# Substitutions in a minibinder against a thioredoxin family protein

The target is a thioredoxin family protein from the TACK group.

Target sequence: MTAKKIIVVSASWEEASKYVKKAVSELAKEMGFEVEFKEEDYEFLDKYGVKNEYGGIDIPQVFIQDKEVIKYVMSRVPLNERGQPDIDAAKKILLEAMGEKS

Starting binder sequence: SVKWVKQTLEMPKEGLSRLEYTLRFADILKKELEKRGIPYELFEIDDDRFIINADGKIINAYLHIDGDKAKLILISRVDVN

Folding the sequences together gives this model.
Amino acid sequence: MTAKKIIVVSASWEEASKYVKKAVSELAKEMGFEVEFKEEDYEFLDKYGVKNEYGGIDIPQVFIQDKEVIKYVMSRVPLNERGQPDIDAAKKILLEAMGEKS
Amino acid sequence: SVKWVKQTLEMPKEGLSRLEYTLRFADILKKELEKRGIPYELFEIDDDRFIINADGKIINAYLHIDGDKAKLILISRVDVN
């Protein structure tokens, strides 16, 4: 069993965070992945997160930790053709990042 | 070191779309900054967020609809040192 885990930095008041947490929670349950949820952990984002060209950071952000290596994966659940969150697309991105073939 | 500042603006709900609330909040901020003589740039506006540079201070703004209030939550980073 790999020691990889998914880390989600999010905010309970922020709309996109809900969909990211849903996608990650469902995938982790299906695949048995370990997940850590961090509420408004701006220090973590400052250290490992993606910043815009002005040095600002955004929430949410999702990472994969493999041993001591933490790597950014995504910020938002993709939207489908109707402009709605596509949970399955997000799961596919996460699976690929975890090194799974699905 | 780094310090993160969180501020909140509110307005009553008026049956507007998310984009309409976001645009109203952006207008309120622009007018306040203009009133104070603070130069600003606004970019990446969406239906629930935008970024504003107020004289070098980068602020991420997020719309949050909470019960009977529309809120704008402002997150900024202050580098101390």

All structures and outcomes here come from computer modelling and are untested in the laboratory.

## p.Ile51Thr, p.His64Leu and p.Ile75Met

The first candidate changes binder strands 3, 4 and 5. The starting design, our baseline, has no reliably modelled position on the target, so its residues have no known partners. The candidate ranks worse and is dropped. Its placement is also uncertain, leaving the decline unexplained.

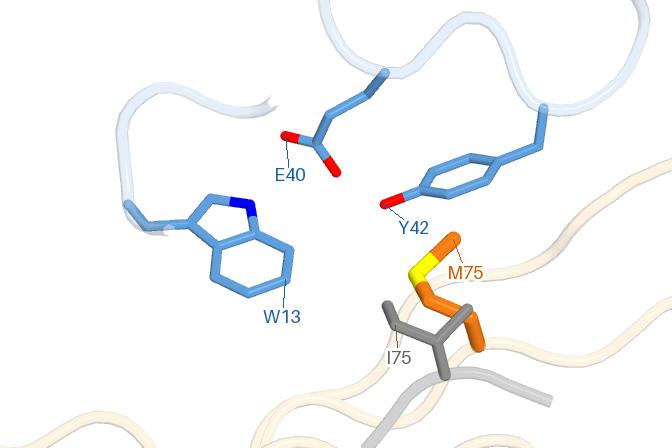
Binder p.Ile75Met near target Trp13, Glu40 and Tyr42, with the old side chain gray, the new one orange and target residues blue. Throughout, dashed lines are the polar contacts of just the one model drawn; some don't hold up in repeat predictions, and the text doesn't count them.

## p.Ile51Glu and p.Tyr62His

Strand 3 gains an acid and strand 4 a smaller, more polar ring, at sites with no established contacts. Predicted affinity falls. Without a dependable complex, neither substitution can be singled out.

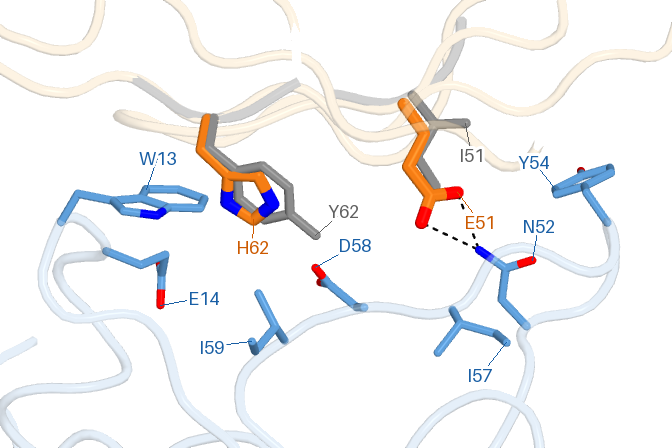
Binder p.Tyr62His and p.Ile51Glu with target Trp13, Glu14, Asn52, Tyr54 and Asp58.

## p.Arg49Lys and p.His64Glu

Lysine keeps the positive charge on strand 3, while glutamate adds a negative one to strand 4. The old residues' partners are unknown. The pair is predicted to be harmful, and the docking remains too doubtful to show why.

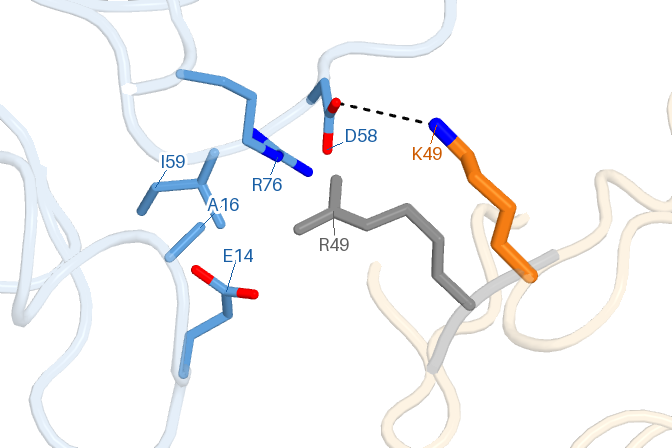
Binder p.Arg49Lys with target Glu14, Asp58 and Arg76.

## p.Arg49Ala and p.His64Arg

At the same two positions, the first arginine is trimmed away and another replaces the histidine. Computed binding goes down, again with no trustworthy contacts to interpret.

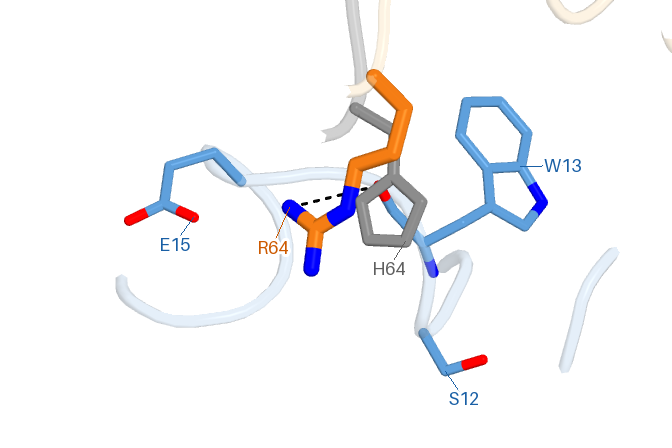
Binder p.His64Arg with target Ser12, Trp13 and Glu15.

## p.Ile73Phe and p.Arg77Ser

Strand 5, whose contacts are still unknown, gains a ring and loses a positive charge. This candidate ranks worse, and its uncertain placement offers no explanation.

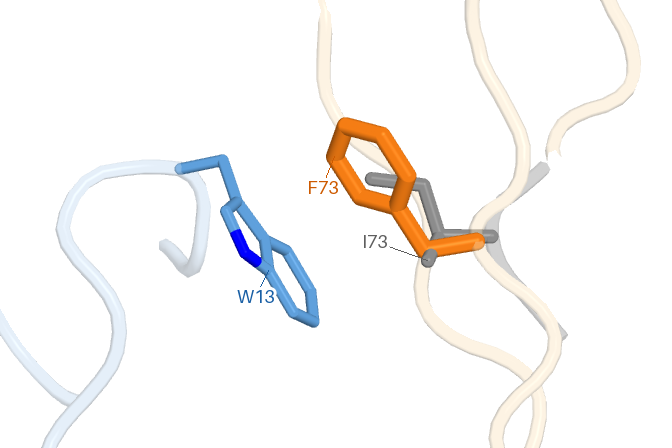
Binder p.Ile73Phe beside target Trp13.

## p.Ile51Ser, p.Ile58Phe and p.Ile73Thr

Isoleucines on strands 3, 4 and 5, none with an assigned partner, become polar or aromatic. The set is predicted to be tolerated, but the complex stays unresolved. The starting design remains the baseline.

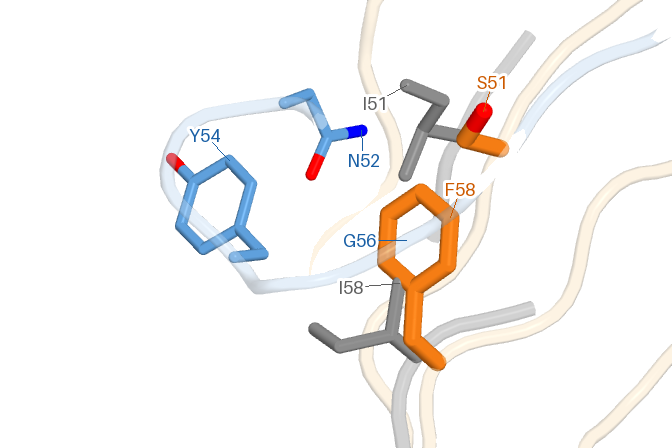
Binder p.Ile58Phe and p.Ile51Ser with target Asn52, Tyr54 and Gly56.

## p.Asp48Arg

This substitution reverses the charge of a binder loop residue that has no known contacts. Predicted affinity rises sharply, and the candidate becomes the baseline.

The binder now has a credible position, with Arg48 lying against target Glu15 and forming a salt bridge. The target site is rich in acids, so exchanging a negative charge for a positive one probably removes repulsion as well as adding attraction.

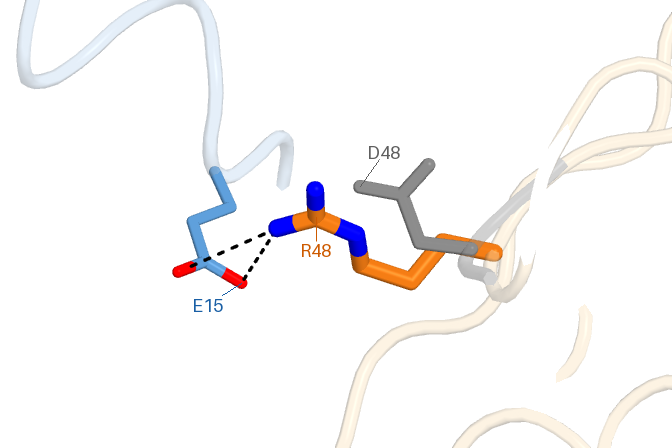
Binder p.Asp48Arg beside target Glu15.

## p.Ile45Tyr

Ile45, on binder strand 2, rests against target Tyr54. Replacing it with tyrosine is predicted to be very damaging, and the baseline stands.

The new ring finds no lasting partner, and binder Arg49 stops leaning on target Arg76. A compact, branched side chain may fit beside Tyr54 more readily, although the lost contacts need not explain the whole penalty.

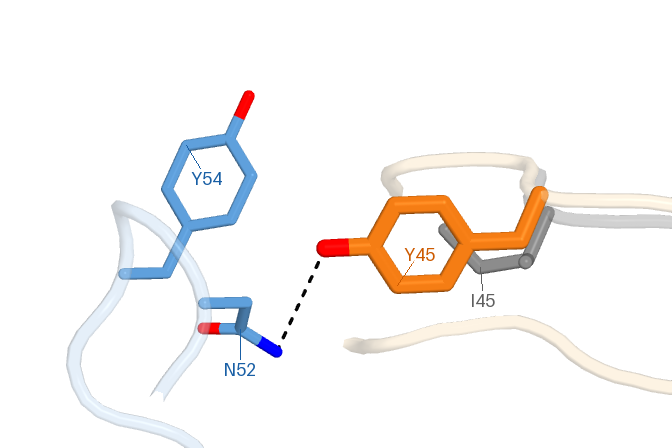
Binder p.Ile45Tyr with target Asn52 and Tyr54.

## p.Phe43Tyr and p.Tyr62Phe

One binder ring gains a hydroxyl and another loses one. Phe43, on strand 2, touches target Tyr54. Tyr62, on strand 4, contacts target Trp13, Glu14 and Ile59, and hydrogen bonds to Asp58 and the Ile59 backbone. The candidate ranks far better, and both substitutions carry forward.

Tyr43 stays against target Tyr54. Phe62 keeps target Trp13 and Ile59 but gives up Glu14 and the hydrogen bonds. Binder Arg49, Ile51 and Ile75 also lose contact with target Arg76, Tyr54 and Trp13, respectively. These losses do not explain the gain. A wholly nonpolar ring may suit the Trp13 and Ile59 patch, but neither substitution is tested alone.

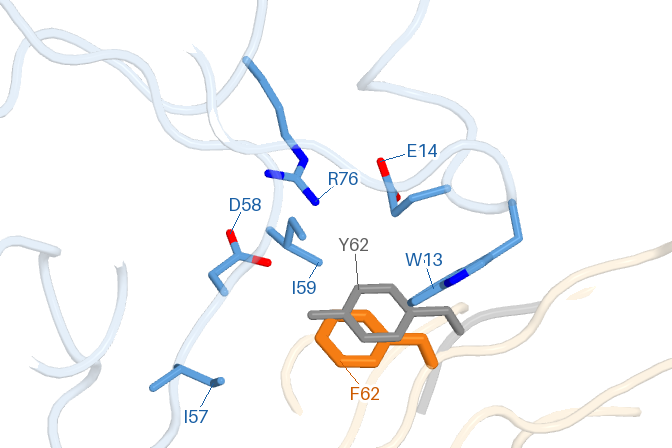
Binder p.Tyr62Phe with target Trp13, Glu14, Asp58 and Ile59.

## p.Tyr43Phe, p.Ile45Phe and p.Arg49Tyr

In the baseline, binder Tyr43 and Ile45 both touch target Tyr54. Binder Arg49 forms a salt bridge with target Asp58, close to the like charge of target Arg76. With all three replaced, computed binding is essentially unchanged, and the baseline is kept.

Phe43 holds on to target Tyr54, Phe45 has no consistent partner, and Tyr49 only grazes the target's Asn52 to Asp58 loop. Binder Arg48 leaves target Glu15 and takes over the Asp58 bridge, near Arg76, while binder Ile51 meets target Gly56. This rearrangement may offset the losses. It also shows that a design can lose the position 45 contact without an overall penalty.

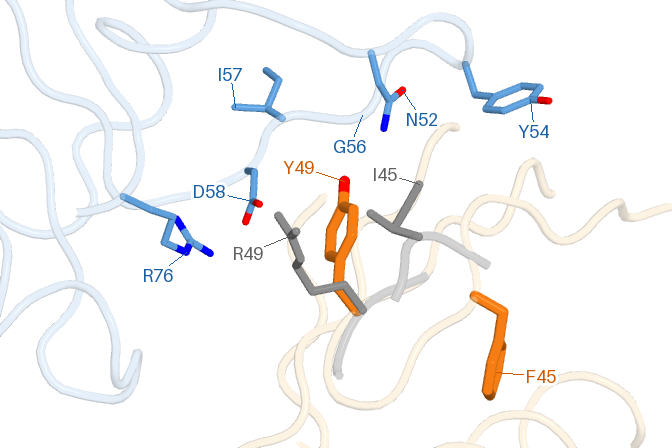
Binder p.Arg49Tyr and p.Ile45Phe with target Asn52, Tyr54, Asp58 and Arg76.

## p.Ile51Val

Ile51, on binder strand 3, just brushes target Asn52, Tyr54 and Gly56. Shortening it to valine is predicted to be harmless, though no better, so it is not adopted.

Val51 settles against target Tyr54, and binder Asn60 reaches target Gly56. Either branched side chain seems adequate here, and added contacts need not raise predicted affinity.

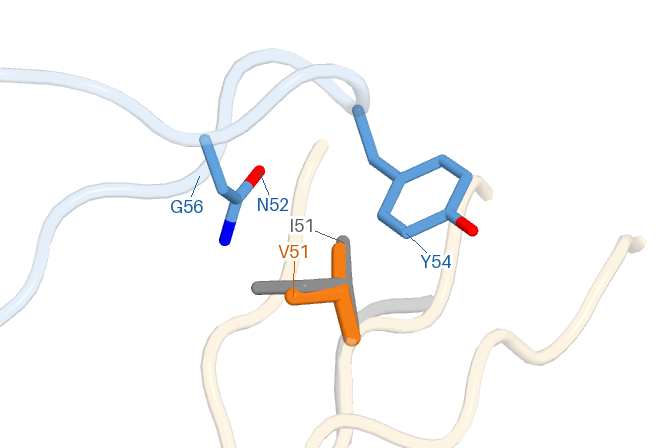
Binder p.Ile51Val with target Asn52, Tyr54 and Gly56.

## p.Lys6Leu and p.Ile58Arg

Binder Lys6, on strand 1, lies against target Trp13 and Glu40 and forms a salt bridge with the latter. Binder Ile58, on strand 4, skims target Tyr54, Gly55 and Gly56. Predicted affinity falls steeply with the two substitutions, and both are discarded.

Leu6 scarcely reaches target Glu40 and Tyr42, while Arg58 meets target Gly55. The binder shifts, separating its Ile45 from target Tyr54 and its Arg48 from target Glu15. Losing the lysine's charge pair is a plausible cause, but the long arginine could also displace the binder.

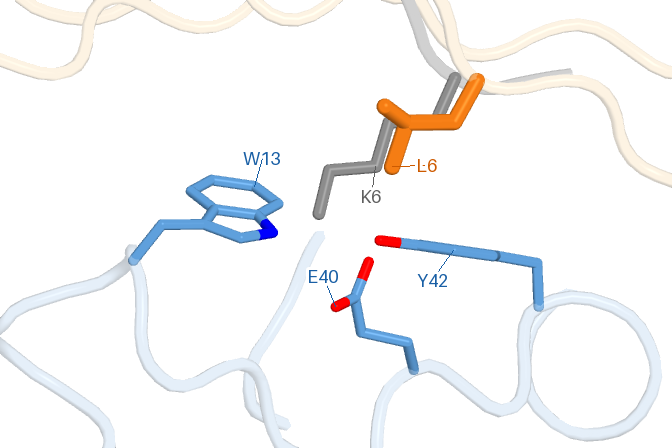
Binder p.Lys6Leu with target Trp13, Glu40 and Tyr42.

## p.Asn53Lys, p.Asn60Ser and p.His64Ser

Binder Asn53, on strand 3, has no persistent target contact. On strand 4, Asn60 hydrogen bonds to the backbone of target Ile57, and His64 both touches target Trp13 and bonds to its backbone. Computed binding goes up, making this candidate the baseline.

Lys53 lies along target Tyr54 and hydrogen bonds to its backbone. Both serines preserve the backbone bonds, with Ser60 also nestling against Ile57 and Ser64 giving up the packing against Trp13. Binder Ile45 and Ile51 now reach target Asn52, and binder Arg49 touches target Arg76, while binder Arg48 no longer lies against target Glu15. Smaller polar residues may allow a closer fit while lysine adds an anchor, but the credit belongs to the set.

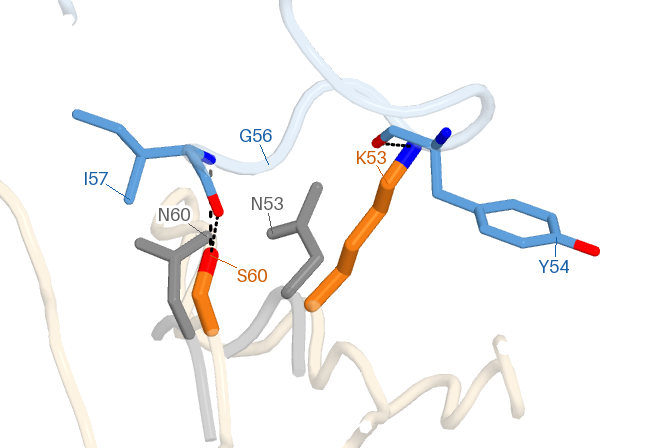
Binder p.Asn60Ser and p.Asn53Lys with target Tyr54, Gly56 and Ile57.

## p.Leu16Gly, p.Ile58Val and p.Leu74Met

Binder Leu16, in a loop, and Leu74, on strand 5, make no regular contact with the target, whereas Ile58 touches target Gly55. The candidate ranks about level with the baseline and is set aside.

Gly16 and Met74 likewise lack partners, and Val58 only grazes target Tyr54, Gly55 and Gly56. These positions probably contribute little direct contact.

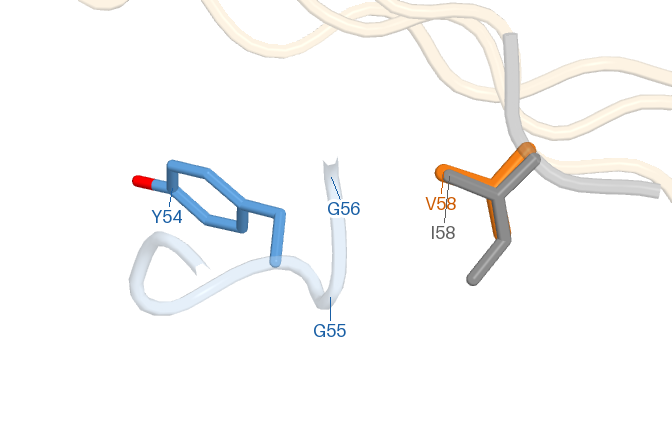
Binder p.Ile58Val with target Tyr54, Gly55 and Gly56.

## p.Phe62Arg

Binder Phe62 sits against target Trp13 and Ile59. Arginine in its place is predicted to be severely harmful and is not kept.

Arg62 retains target Trp13 and forms a salt bridge with Glu14, but loses Ile59 and approaches the positive Arg76. Binder Arg18 loses its bridge to target Glu15, and binder Ile45 and Arg49 part from target Asn52 and Arg76. The new charge pair apparently cannot repay the lost nonpolar packing and likely repulsion.

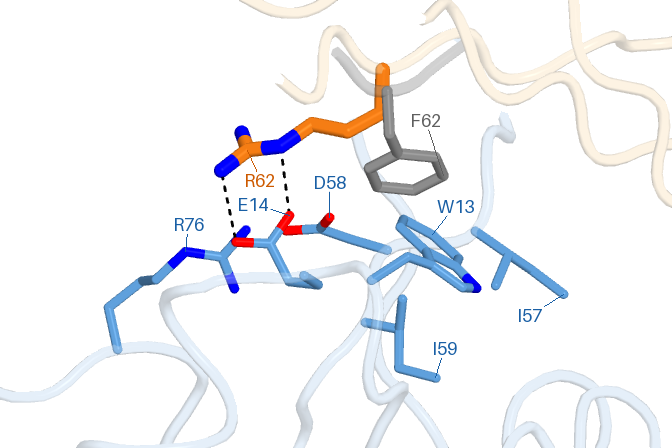
Binder p.Phe62Arg with target Trp13, Glu14, Ile59 and Arg76.

## p.Tyr43Leu, p.Glu44His and p.Ile73Leu

Binder Tyr43 rests on target Tyr54, which binder Glu44 only brushes, and binder Ile73 touches target Trp13. Computed binding drops heavily with these substitutions, so the baseline stands.

The binder can no longer be placed reliably. Removing the ring at 43 or reshaping the side chain at 73 could disturb packing, but no contacts are available to identify the cause.

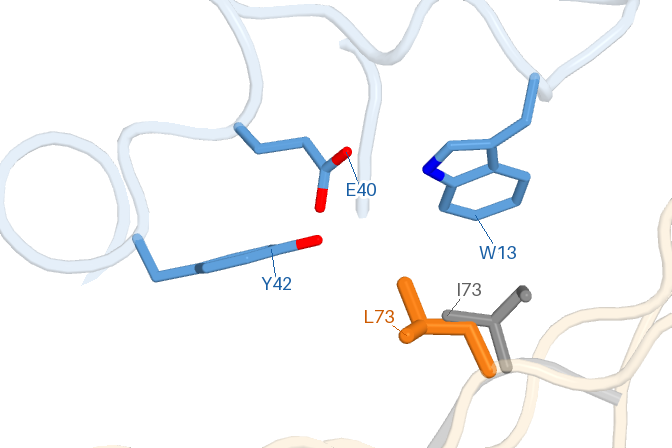
Binder p.Ile73Leu with target Trp13, Glu40 and Tyr42.

## What the target wants from a binder

The best design carries p.Phe43Tyr, p.Asp48Arg, p.Asn53Lys, p.Asn60Ser, p.Tyr62Phe and p.His64Ser. It ranks far better than the start, and its interface is predicted with confidence.

Final binder sequence: SVKWVKQTLEMPKEGLSRLEYTLRFADILKKELEKRGIPYELYEIDDRRFIIKADGKIISAFLSIDGDKAKLILISRVDVN

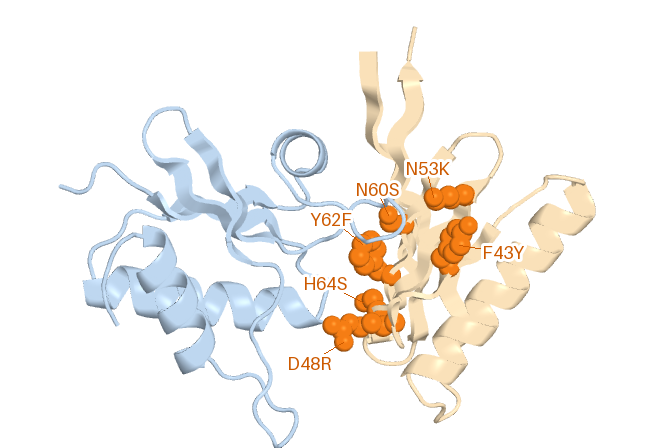
The whole final complex, with the target pale blue, the binder pale orange and side chains that differ from the start as orange spheres.

The predictions favor nonpolar packing from the binder's strands. Binder Phe62 covers target Trp13 and Ile59, supported by Ile73 at Trp13. Target Tyr54 is met by a ring at binder position 43 and branched side chains at 45 and 51. Binder Trp4 and Ile75 cover target Tyr42 and Ile57, though neither is tested alone.

They also favor positive charge facing the target's acids: binder Lys6, Arg18, Arg49 and Arg77 pair with target Glu40, Glu15, Asp58 and Asp46, respectively. Arginine at binder position 48 is strongly preferred to aspartate, yet it ends up near target Arg76 without a steady salt bridge, so its benefit may lie in overall charge. Binder Lys53, Ser60 and Ser64, favored as a group, supply hydrogen bonds to the target backbone.

The clearest things to avoid, according to the predictions, are aspartate at binder position 48, tyrosine at 45 and arginine at 62. Combinations that remove Lys6 or the ring at 43 also fare badly, with less certain blame.